# Fitting a nanobody to a DUF1841 family protein

This site mixes greasy side chains with charged and polar ones along a largely helical surface. A binder must cover the former without burying the latter unpaired. The target is a DUF1841 family protein from Pelagicoccus enzymogenes, possibly one domain of it, and the binder is a nanobody. Structures and outcomes alike come from computer prediction, not measurement.

Target sequence: MEENPRAKAAILEAVREQISSPESPYVGEHYKRLLDSGHDEQEVLELLGSVLAAEMWEISVQGRAFNEAQYIDRLAQLPDTSWMDEA

Starting nanobody: QVQLQESGGGLVQAGGSLRLSCAASGSISSIFPSGWYRQAPGKQRELVAHSDIYGNTNYADSVKGRFTISRDNAKNTVYLQMNSLKPEDTAVYYCNAVILLLGGKFENYWGQGTQVTVSS

Folding the sequences together gives this model.
């Protein structure tokens, strides 16, 4: 099945919302950190989007609340996404 | 604050169709992974249909081919199209959504439920 472009656009839009929000300053901090380390903006947005998507999936499937501490920890590990390979 | 409101339930004869709507209201930026669950009397709540953030859908075996989940992000609304309804589909249907609030935080919300009754 081909990727859903509308879903990808919605994910990237949500990432931009987090970057600009004073309620999630850690997202903006990691956005800047990843740019400063040499990633281009498209790569950075996709990396941030992967963490966002994983969190939303886990909240939805497991019926759990948002785990902000885990979210921050996963963001801090970027660009390493090895935590996703747990299946 | 944020509320999910289901609508579209009711009484329908077997073989009929219903379309459930779940509208999100409040200070939100978008609706992402969402699903429909149902609970019949004396049974546990079960997942009926789920749409993840990538748009992938998952359905309970008992509804595959008959139900379709969809969403309209401009209206912050999730739909469940239910075709070829059977008496065993009788339940209270709940929508669920993970909502990104206008503060950049995620919240998991449930609707109050809407009754679907399928007569033989």
């Amino acid at each position: 099945m081909e990727e859903n472009p509308r879903a990808k656009a919605a994910i990237l839009e949500a990432v931009r919302e987090q970057i600009s929000s004073p309620e999630s300053p850690y997202v903006g901090e990691h956005y800047k950190r990843l740019l400063d380390s040499g990633h281009d903006e498209q790569e950075v947005l996709e990396l941030l989007g992967s963490v966002l998507a994983a969190e939303m999936w886990e909240i939805s499937v497991q019926g759990r609340a948002f785990n902000e501490a885990q979210y921050i920890d996963r963001l801090a590990q970027l660009p390493d996404t090895s935590w996703m390979d747990e299946a | 604050q944020v509320q999910l409101q289901e609508s579209g339930g009711g009484l329908v004869q077997a073989g009929g169709s219903l379309r459930l709507s779940c509208a999100a209201s409040g200070s939100i930026s978008s609706i992402f992974p969402s699903g429909w669950y149902r609970q019949a009397p004396g049974k546990q709540r079960e997942l009926v249909a789920h749409s993840d953030i990538y748009g992938n859908t998952n359905y309970a075996d008992s509804v595959k081919g008959r139900f379709t989940i969809s969403r309209d992000n401009a209206k912050n609304t999730v739909y469940l199209q239910m075709n070829s309804l059977k008496p065993e589909d009788t339940a209270v249907y709940y929508c669920n959504a993970v909502i990104l609030l206008l503060g950049g935080k995620f919240e998991n919300y449930w609707g109050q439920g809407t009754q679907v009754t399928v007569s033989s």

Numbering is sequential along each chain, not by an antibody scheme. Substitutions are always in the binder, and the residues they contact are the target's. Each mutant is built from and compared with the current lead, initially the starting nanobody.

## Phe106Trp

Q: In CDR3, Phe106 packs against the target's Leu52, Glu55, Met56, Ile59, Phe66 and Tyr71. What does tryptophan in place of Phe106 do?

A: Predicted affinity falls, and no reliable pose emerges. The larger ring may not fit this mostly hydrophobic patch.

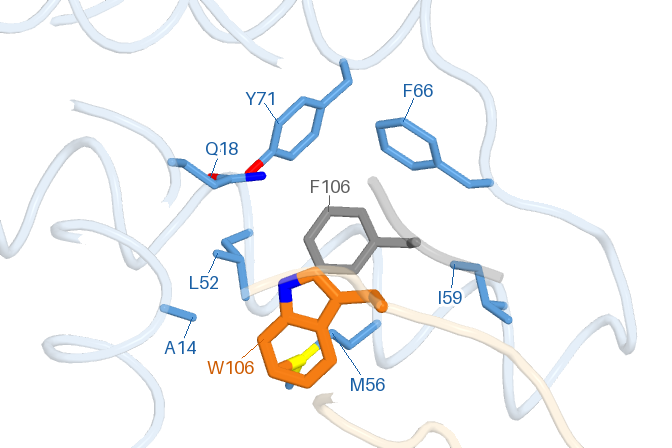
Phe106Trp near target Leu52, Met56 and Phe66, with the old side chain gray, the new one orange and target residues blue. Only one of the repeated predictions is pictured each time, with dashes for its possible hydrogen bonds; only those that persist from model to model count as bonds in the text.

## Pro33Leu and Gly104Arg

Q: Pro33 in CDR1 rests on Met56 and Ser60, while Gly104's backbone in CDR3 hydrogen-bonds to Gln18. What follows from leucine in place of Pro33 and arginine in place of Gly104?

A: The mutant ranks worse, with its placement uncertain. Either substitution could disturb a loop's shape.

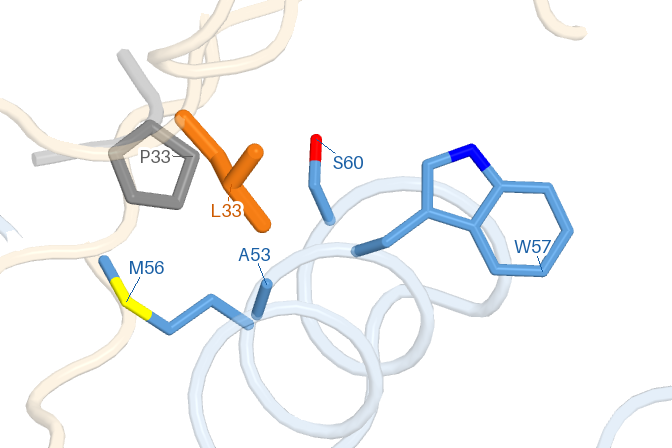
Pro33Leu beside target Met56, Trp57 and Ser60.

## His50Asp

Q: His50 in CDR2 packs against and hydrogen-bonds to Ser60. How does aspartate in place of His50 fare?

A: It is predicted to bind worse and has no dependable pose. Burying a negative charge here may be costly.

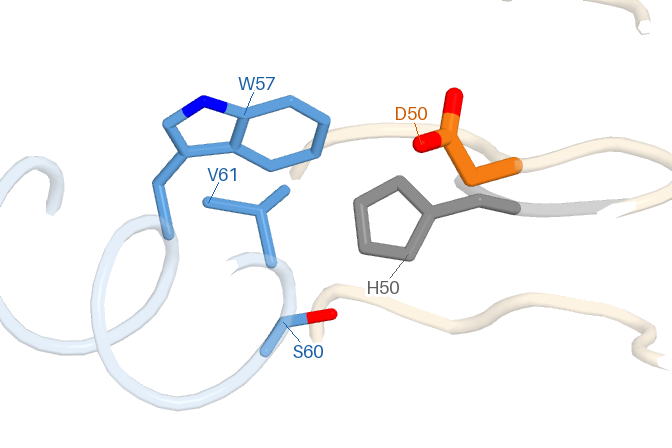
His50Asp near target Trp57, Ser60 and Val61.

## Phe32Met and Phe106Val

Q: Phe32 in CDR1 only grazes Met56, while Phe106 covers the patch around Leu52 and Phe66. What about methionine in place of Phe32 and valine in place of Phe106?

A: Predicted affinity rises, and this becomes the current lead. Met32 packs against Ala7, Ile11 and Met56, while Val106 keeps only Met56. The pose shifts, bringing the backbone of binder Gly103 and Gly104 to target Glu17. Flexible methionine may nestle better between helices, though neither substitution is isolated.

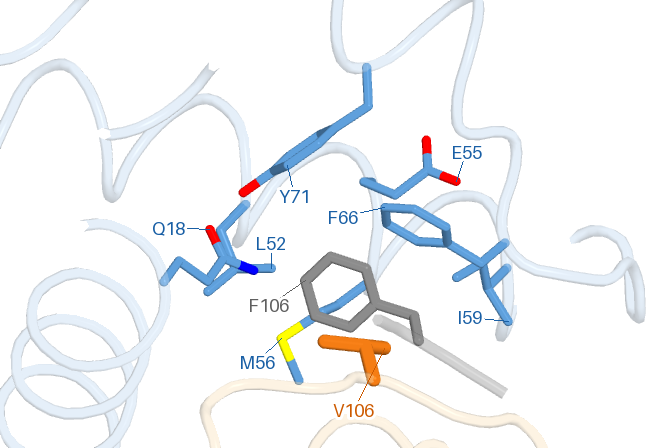
Phe106Val near target Leu52, Met56 and Phe66.

## Pro33Leu

Q: Pro33 still lies against Met56 and Ser60. What does leucine in place of Pro33 do alone?

A: Predicted affinity is lower, and the pose is unresolved. Proline's compact, rigid ring probably suits this close approach.

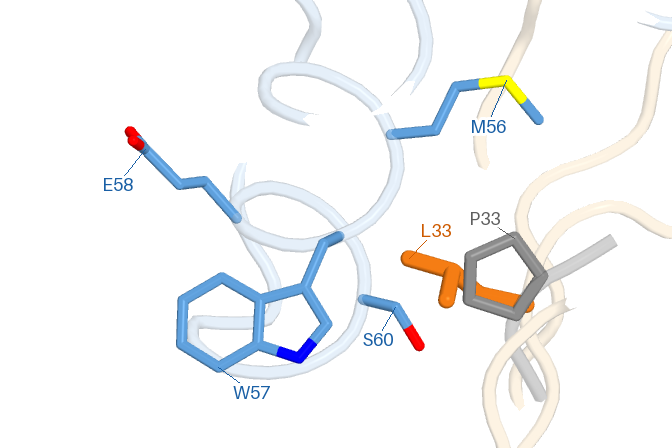
Pro33Leu, overlaid on the earlier design's pose, near target Met56, Trp57 and Ser60.

## Tyr54Glu

Q: Tyr54 in CDR2 just brushes Glu3 and Asn4. How does glutamate in place of Tyr54 compare?

A: It ranks about the same and is not kept. Glu54 merely skims Met1, Glu2 and Asn4, so neither side chain seems to contribute much in this pose.

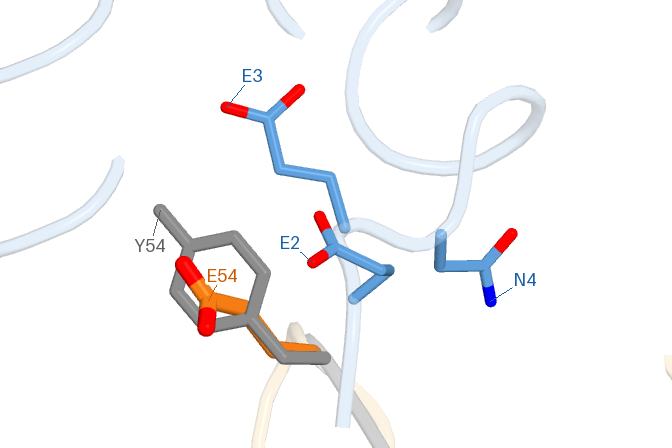
Tyr54Glu near target Glu2, Glu3 and Asn4.

## Ser34Tyr and Gly103Pro

Q: Ser34 in CDR1 hardly meets Ser60, and Gly103's backbone in CDR3 hydrogen-bonds to Glu17. What comes of tyrosine in place of Ser34 and proline in place of Gly103?

A: Predicted affinity falls sharply, with no trustworthy pose. Proline lacks the backbone NH that could bond to Glu17, and tyrosine may crowd the interface.

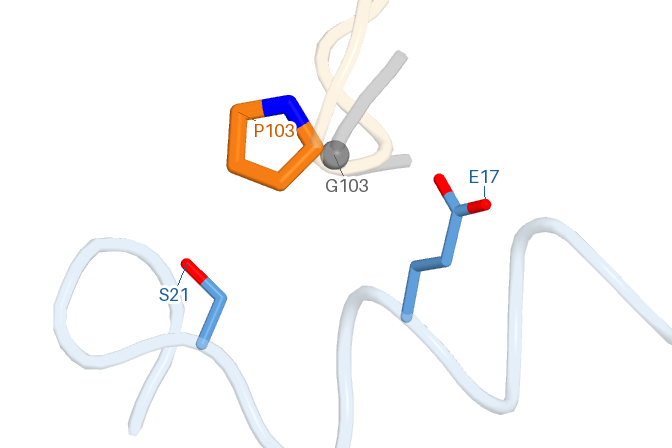
Gly103Pro near target Glu17 and Ser21.

## His50Asn and Gly103Leu

Q: His50 touches Val61 and hydrogen-bonds to Ser60, while Gly103 bonds to Glu17. What happens with asparagine in place of His50 and leucine in place of Gly103?

A: The pair is predicted to bind better and becomes the current lead. Both hydrogen bonds survive, and binder Asn50, Pro33, Asp52 and Asn58 now pack against target Trp57. Small, neutral asparagine may admit that ring without aspartate's charge, although Leu103 could also contribute.

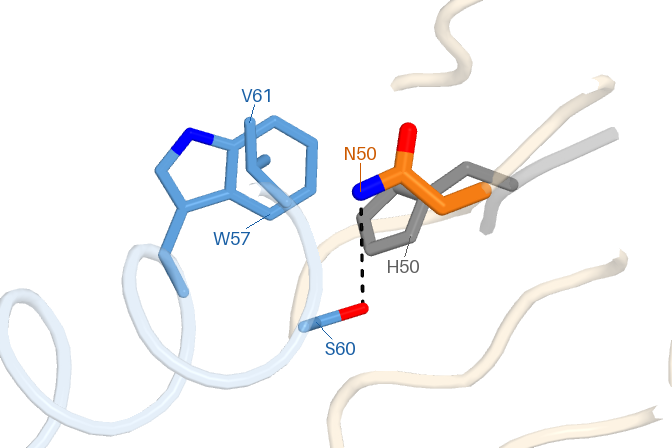
His50Asn beside target Trp57, Ser60 and Val61.

## Ser51Tyr

Q: Ser51 in CDR2 makes only glancing contact with Trp57. What does tyrosine in place of Ser51 do?

A: The mutant ranks worse. Tyr51 finds no lasting partner, and binder Asn50 and Asn58 lose Trp57, suggesting that its bulk displaces the loop.

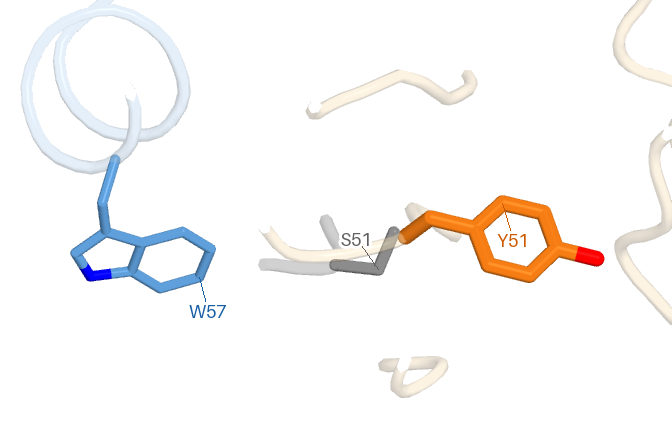
Ser51Tyr near target Trp57.

## Ile53Met and Val106Phe

Q: Ile53 in CDR2 packs against Ala7, and Val106 against Met56 and Phe66. How do methionine in place of Ile53 and phenylalanine in place of Val106 fare?

A: Predicted affinity is lower. Yet Met53 adds target Ala53, and Phe106 regains its broad patch, so the contacts do not explain the loss.

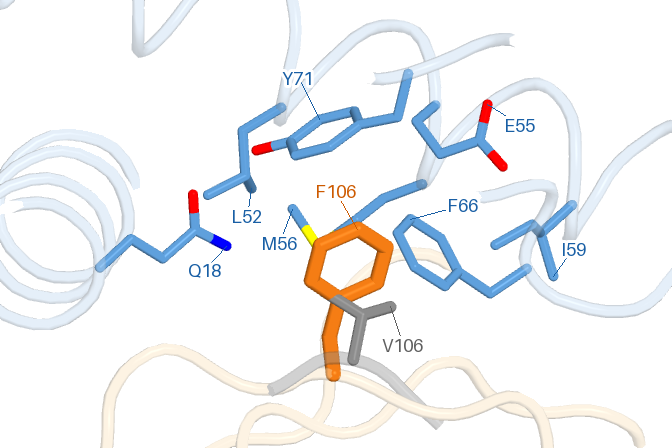
Val106Phe near target Leu52, Met56, Phe66 and Tyr71.

## Tyr54Asp and Asn96Tyr

Q: Tyr54 skims Asn4, Lys8 and Ala53, and Asn96 in CDR3 skims Ser60. What about aspartate in place of Tyr54 and tyrosine in place of Asn96?

A: This mutant is predicted to bind worse. Asp54 brushes Met1 and Glu3, while Tyr96 packs against Ile59 and Ser60 and hydrogen-bonds to Ile59's backbone. Glutamate at 54 was tolerated earlier, so strain from Tyr96 is plausible but unproven.

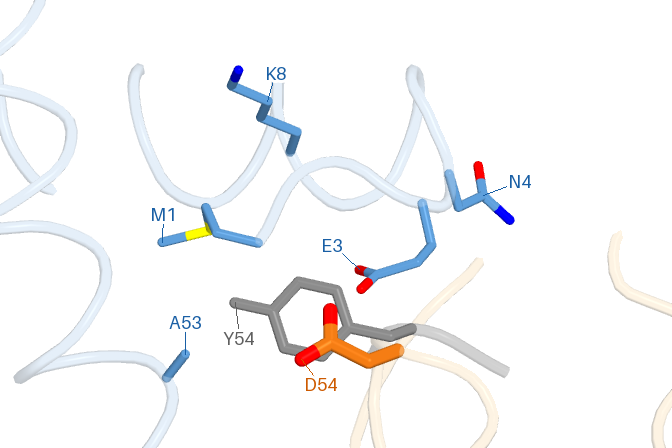
Tyr54Asp near target Met1, Glu3 and Lys8.

## Asp52Val and Ile53Gln

Q: In CDR2, Asp52 rests on Trp57 and Ile53 on Ala7. What follows from valine in place of Asp52 and glutamine in place of Ile53?

A: Predicted affinity falls. Val52 keeps Trp57, but Gln53 scarcely reaches Ala7. Binder Pro33 loses Trp57 and binder Leu100 loses Ala10, so looser packing may be responsible.

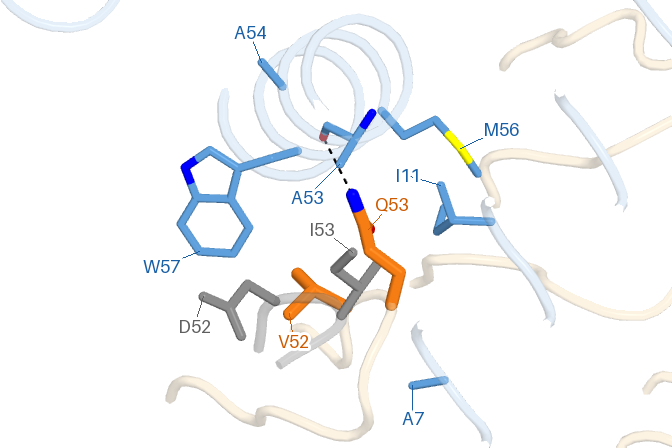
Asp52Val and Ile53Gln near target Ala7, Ile11 and Trp57.

## Ser30Asp and Lys105Arg

Q: Ser30 in CDR1 grazes Ala10, and Lys105 in CDR3 forms a salt bridge with Glu23. What do aspartate in place of Ser30 and arginine in place of Lys105 do?

A: Predicted affinity is higher, making this the current lead. Asp30 forms a salt bridge with Arg6, Arg105 keeps Glu23, and binder Asn56 gains Trp57. The new charge pair is a likely contributor, though not tested alone.

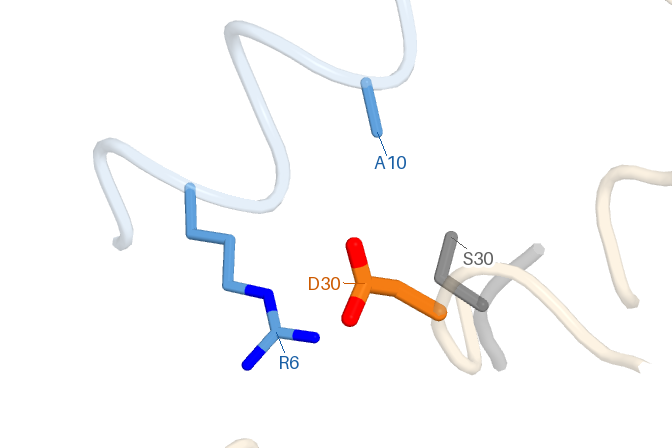
Ser30Asp near target Arg6 and Ala10.

## Leu103Phe and Gly104Tyr

Q: Leu103's backbone hydrogen-bonds to Glu17, and Gly104's to Glu17 and Gln18. How do phenylalanine in place of Leu103 and tyrosine in place of Gly104 compare?

A: The mutant ranks far worse. Phe103 has no consistent contact, and Tyr104 packs against Ala14 and Glu17 without the hydrogen bonds. The rings probably push this turn off its polar partners.

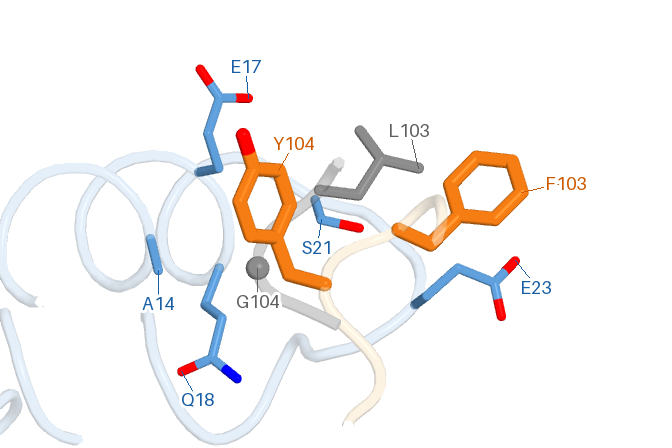
Leu103Phe and Gly104Tyr near target Ala14, Glu17 and Gln18.

## Met32Phe and Val98Leu

Q: Met32 contacts Ala7, Ile11 and Met56, while Val98 in CDR3 contacts Met56, Ile59 and Ser60. What comes of phenylalanine in place of Met32 and leucine in place of Val98?

A: Predicted affinity falls steeply. Phe32 trades Ile11 for Ala10, Leu98 loses Ser60, and the binder's framework Tyr37 loses its hydrogen bond to Val61's backbone. Extra bulk may wedge the surfaces apart.

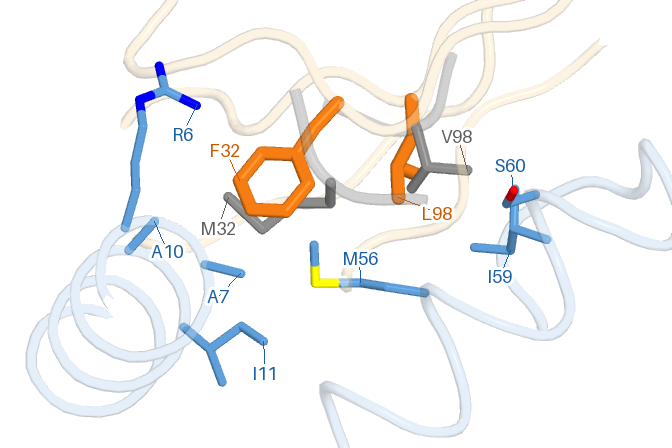
Met32Phe and Val98Leu near target Ile11, Met56 and Ile59.

## Asp30Ser and Val106Pro

Q: Asp30 pairs with Arg6, and Val106 touches Met56 and Phe66. What happens with serine in place of Asp30 and proline in place of Val106?

A: It is predicted to bind worse. Pro106 adds Leu52 and Ile59, but Ser30 cannot keep the salt bridge, and binder Arg105 and Leu103 lose their bonds to Glu23 and Glu17. The polar losses seem to outweigh the added packing.

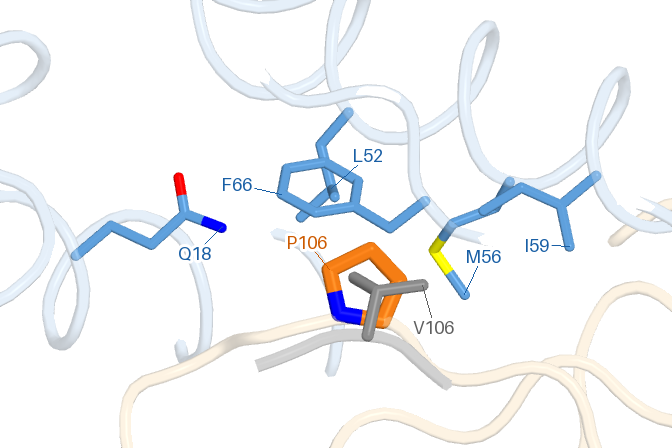
Val106Pro near target Leu52, Met56, Ile59 and Phe66.

## Gly104Met and Val106Ser

Q: Gly104 bonds to Glu17 and Gln18, and Val106 lies against Met56 and Phe66. What about methionine in place of Gly104 and serine in place of Val106?

A: Predicted affinity is much lower, and no credible pose remains. Methionine may crowd the turn, while serine is a poor match for hydrophobic neighbours.

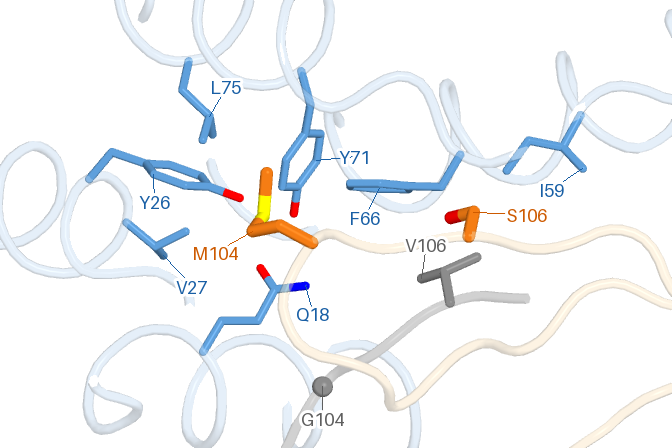
Gly104Met and Val106Ser, overlaid on the earlier design's pose, near target Gln18, Ile59 and Phe66.

## Ile53Ala and Gly104Ala

Q: Ile53 now contacts Asn4, Ala7, Lys8 and Ile11, and Gly104 bonds to Glu17 and Gln18. How do alanine in place of Ile53 and alanine in place of Gly104 fare?

A: The pair ranks far worse. Binder Ala53 exchanges its packing for a backbone hydrogen bond to Asn4. Ala104 touches Glu17 and Gln18 but bonds to neither, hinting that even a methyl group disrupts this turn.

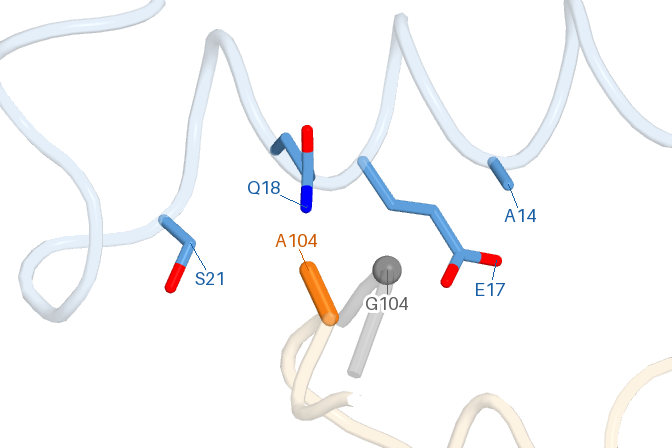
Gly104Ala near target Glu17 and Gln18.

## Ile53Pro

Q: Ile53 packs against Asn4, Ala7, Lys8 and Ile11. What does proline in place of Ile53 do?

A: Predicted affinity rises, and this becomes the current lead. Pro53 keeps Ala7 and accepts a backbone hydrogen bond from Asn4. Binder Tyr54 now packs against Asn4 and hydrogen-bonds to Lys8's backbone. Proline may hold CDR2 in a shape that puts this tyrosine to use.

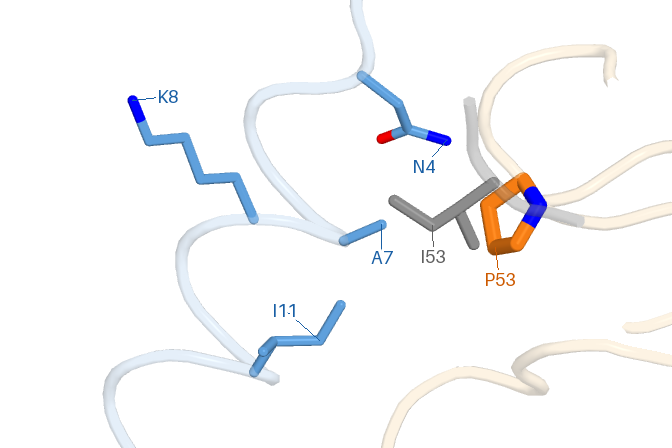
Ile53Pro near target Asn4, Ala7, Lys8 and Ile11.

## What this target wants

The Ile53Pro mutant is the overall best, ranking far better than the start, with a confidently predicted interface. It carries the substitutions Asp30, Met32, Asn50, Pro53, Leu103, Arg105 and Val106.

Final nanobody: QVQLQESGGGLVQAGGSLRLSCAASGSISDIMPSGWYRQAPGKQRELVANSDPYGNTNYADSVKGRFTISRDNAKNTVYLQMNSLKPEDTAVYYCNAVILLLLGRVENYWGQGTQVTVSS

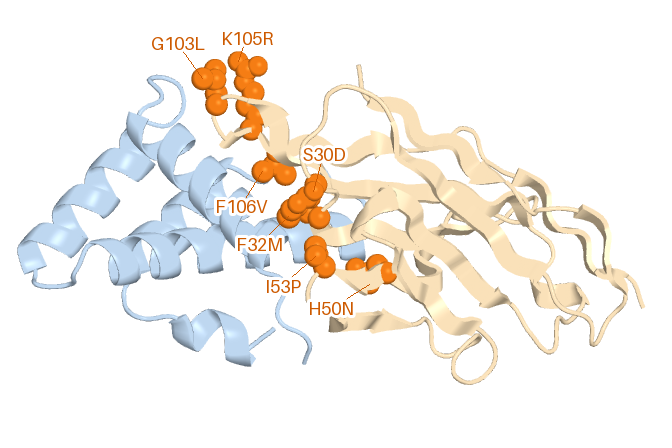
The final complex, with the target pale blue, the binder pale orange and side chains that differ from the start as orange spheres.

The predictions favor modestly sized hydrophobic side chains at the centre. Binder Met32, Pro33, Val98, Leu100 and Val106 converge on target Met56, with Met32 and Leu100 also covering Ile11. In CDR2, neutral Asn50 hydrogen-bonds to target Ser60 and helps surround Trp57, while rigid Pro53 appears to seat Tyr54 against the target's first helix.

Around the edge, they favor matched polar groups: binder Asp30 opposite target Arg6, a positive side chain at 105 opposite Glu23, and the backbone of 103 and 104 within reach of Glu17 and Gln18. Every mutant replacing Gly104 ranks worse, though always alongside another substitution.

They disfavor leucine at binder position 33, aspartate at 50, tyrosine at 51 and tryptophan at 106. Added packing is not enough by itself to raise predicted affinity, especially when it costs a hydrogen bond or salt bridge.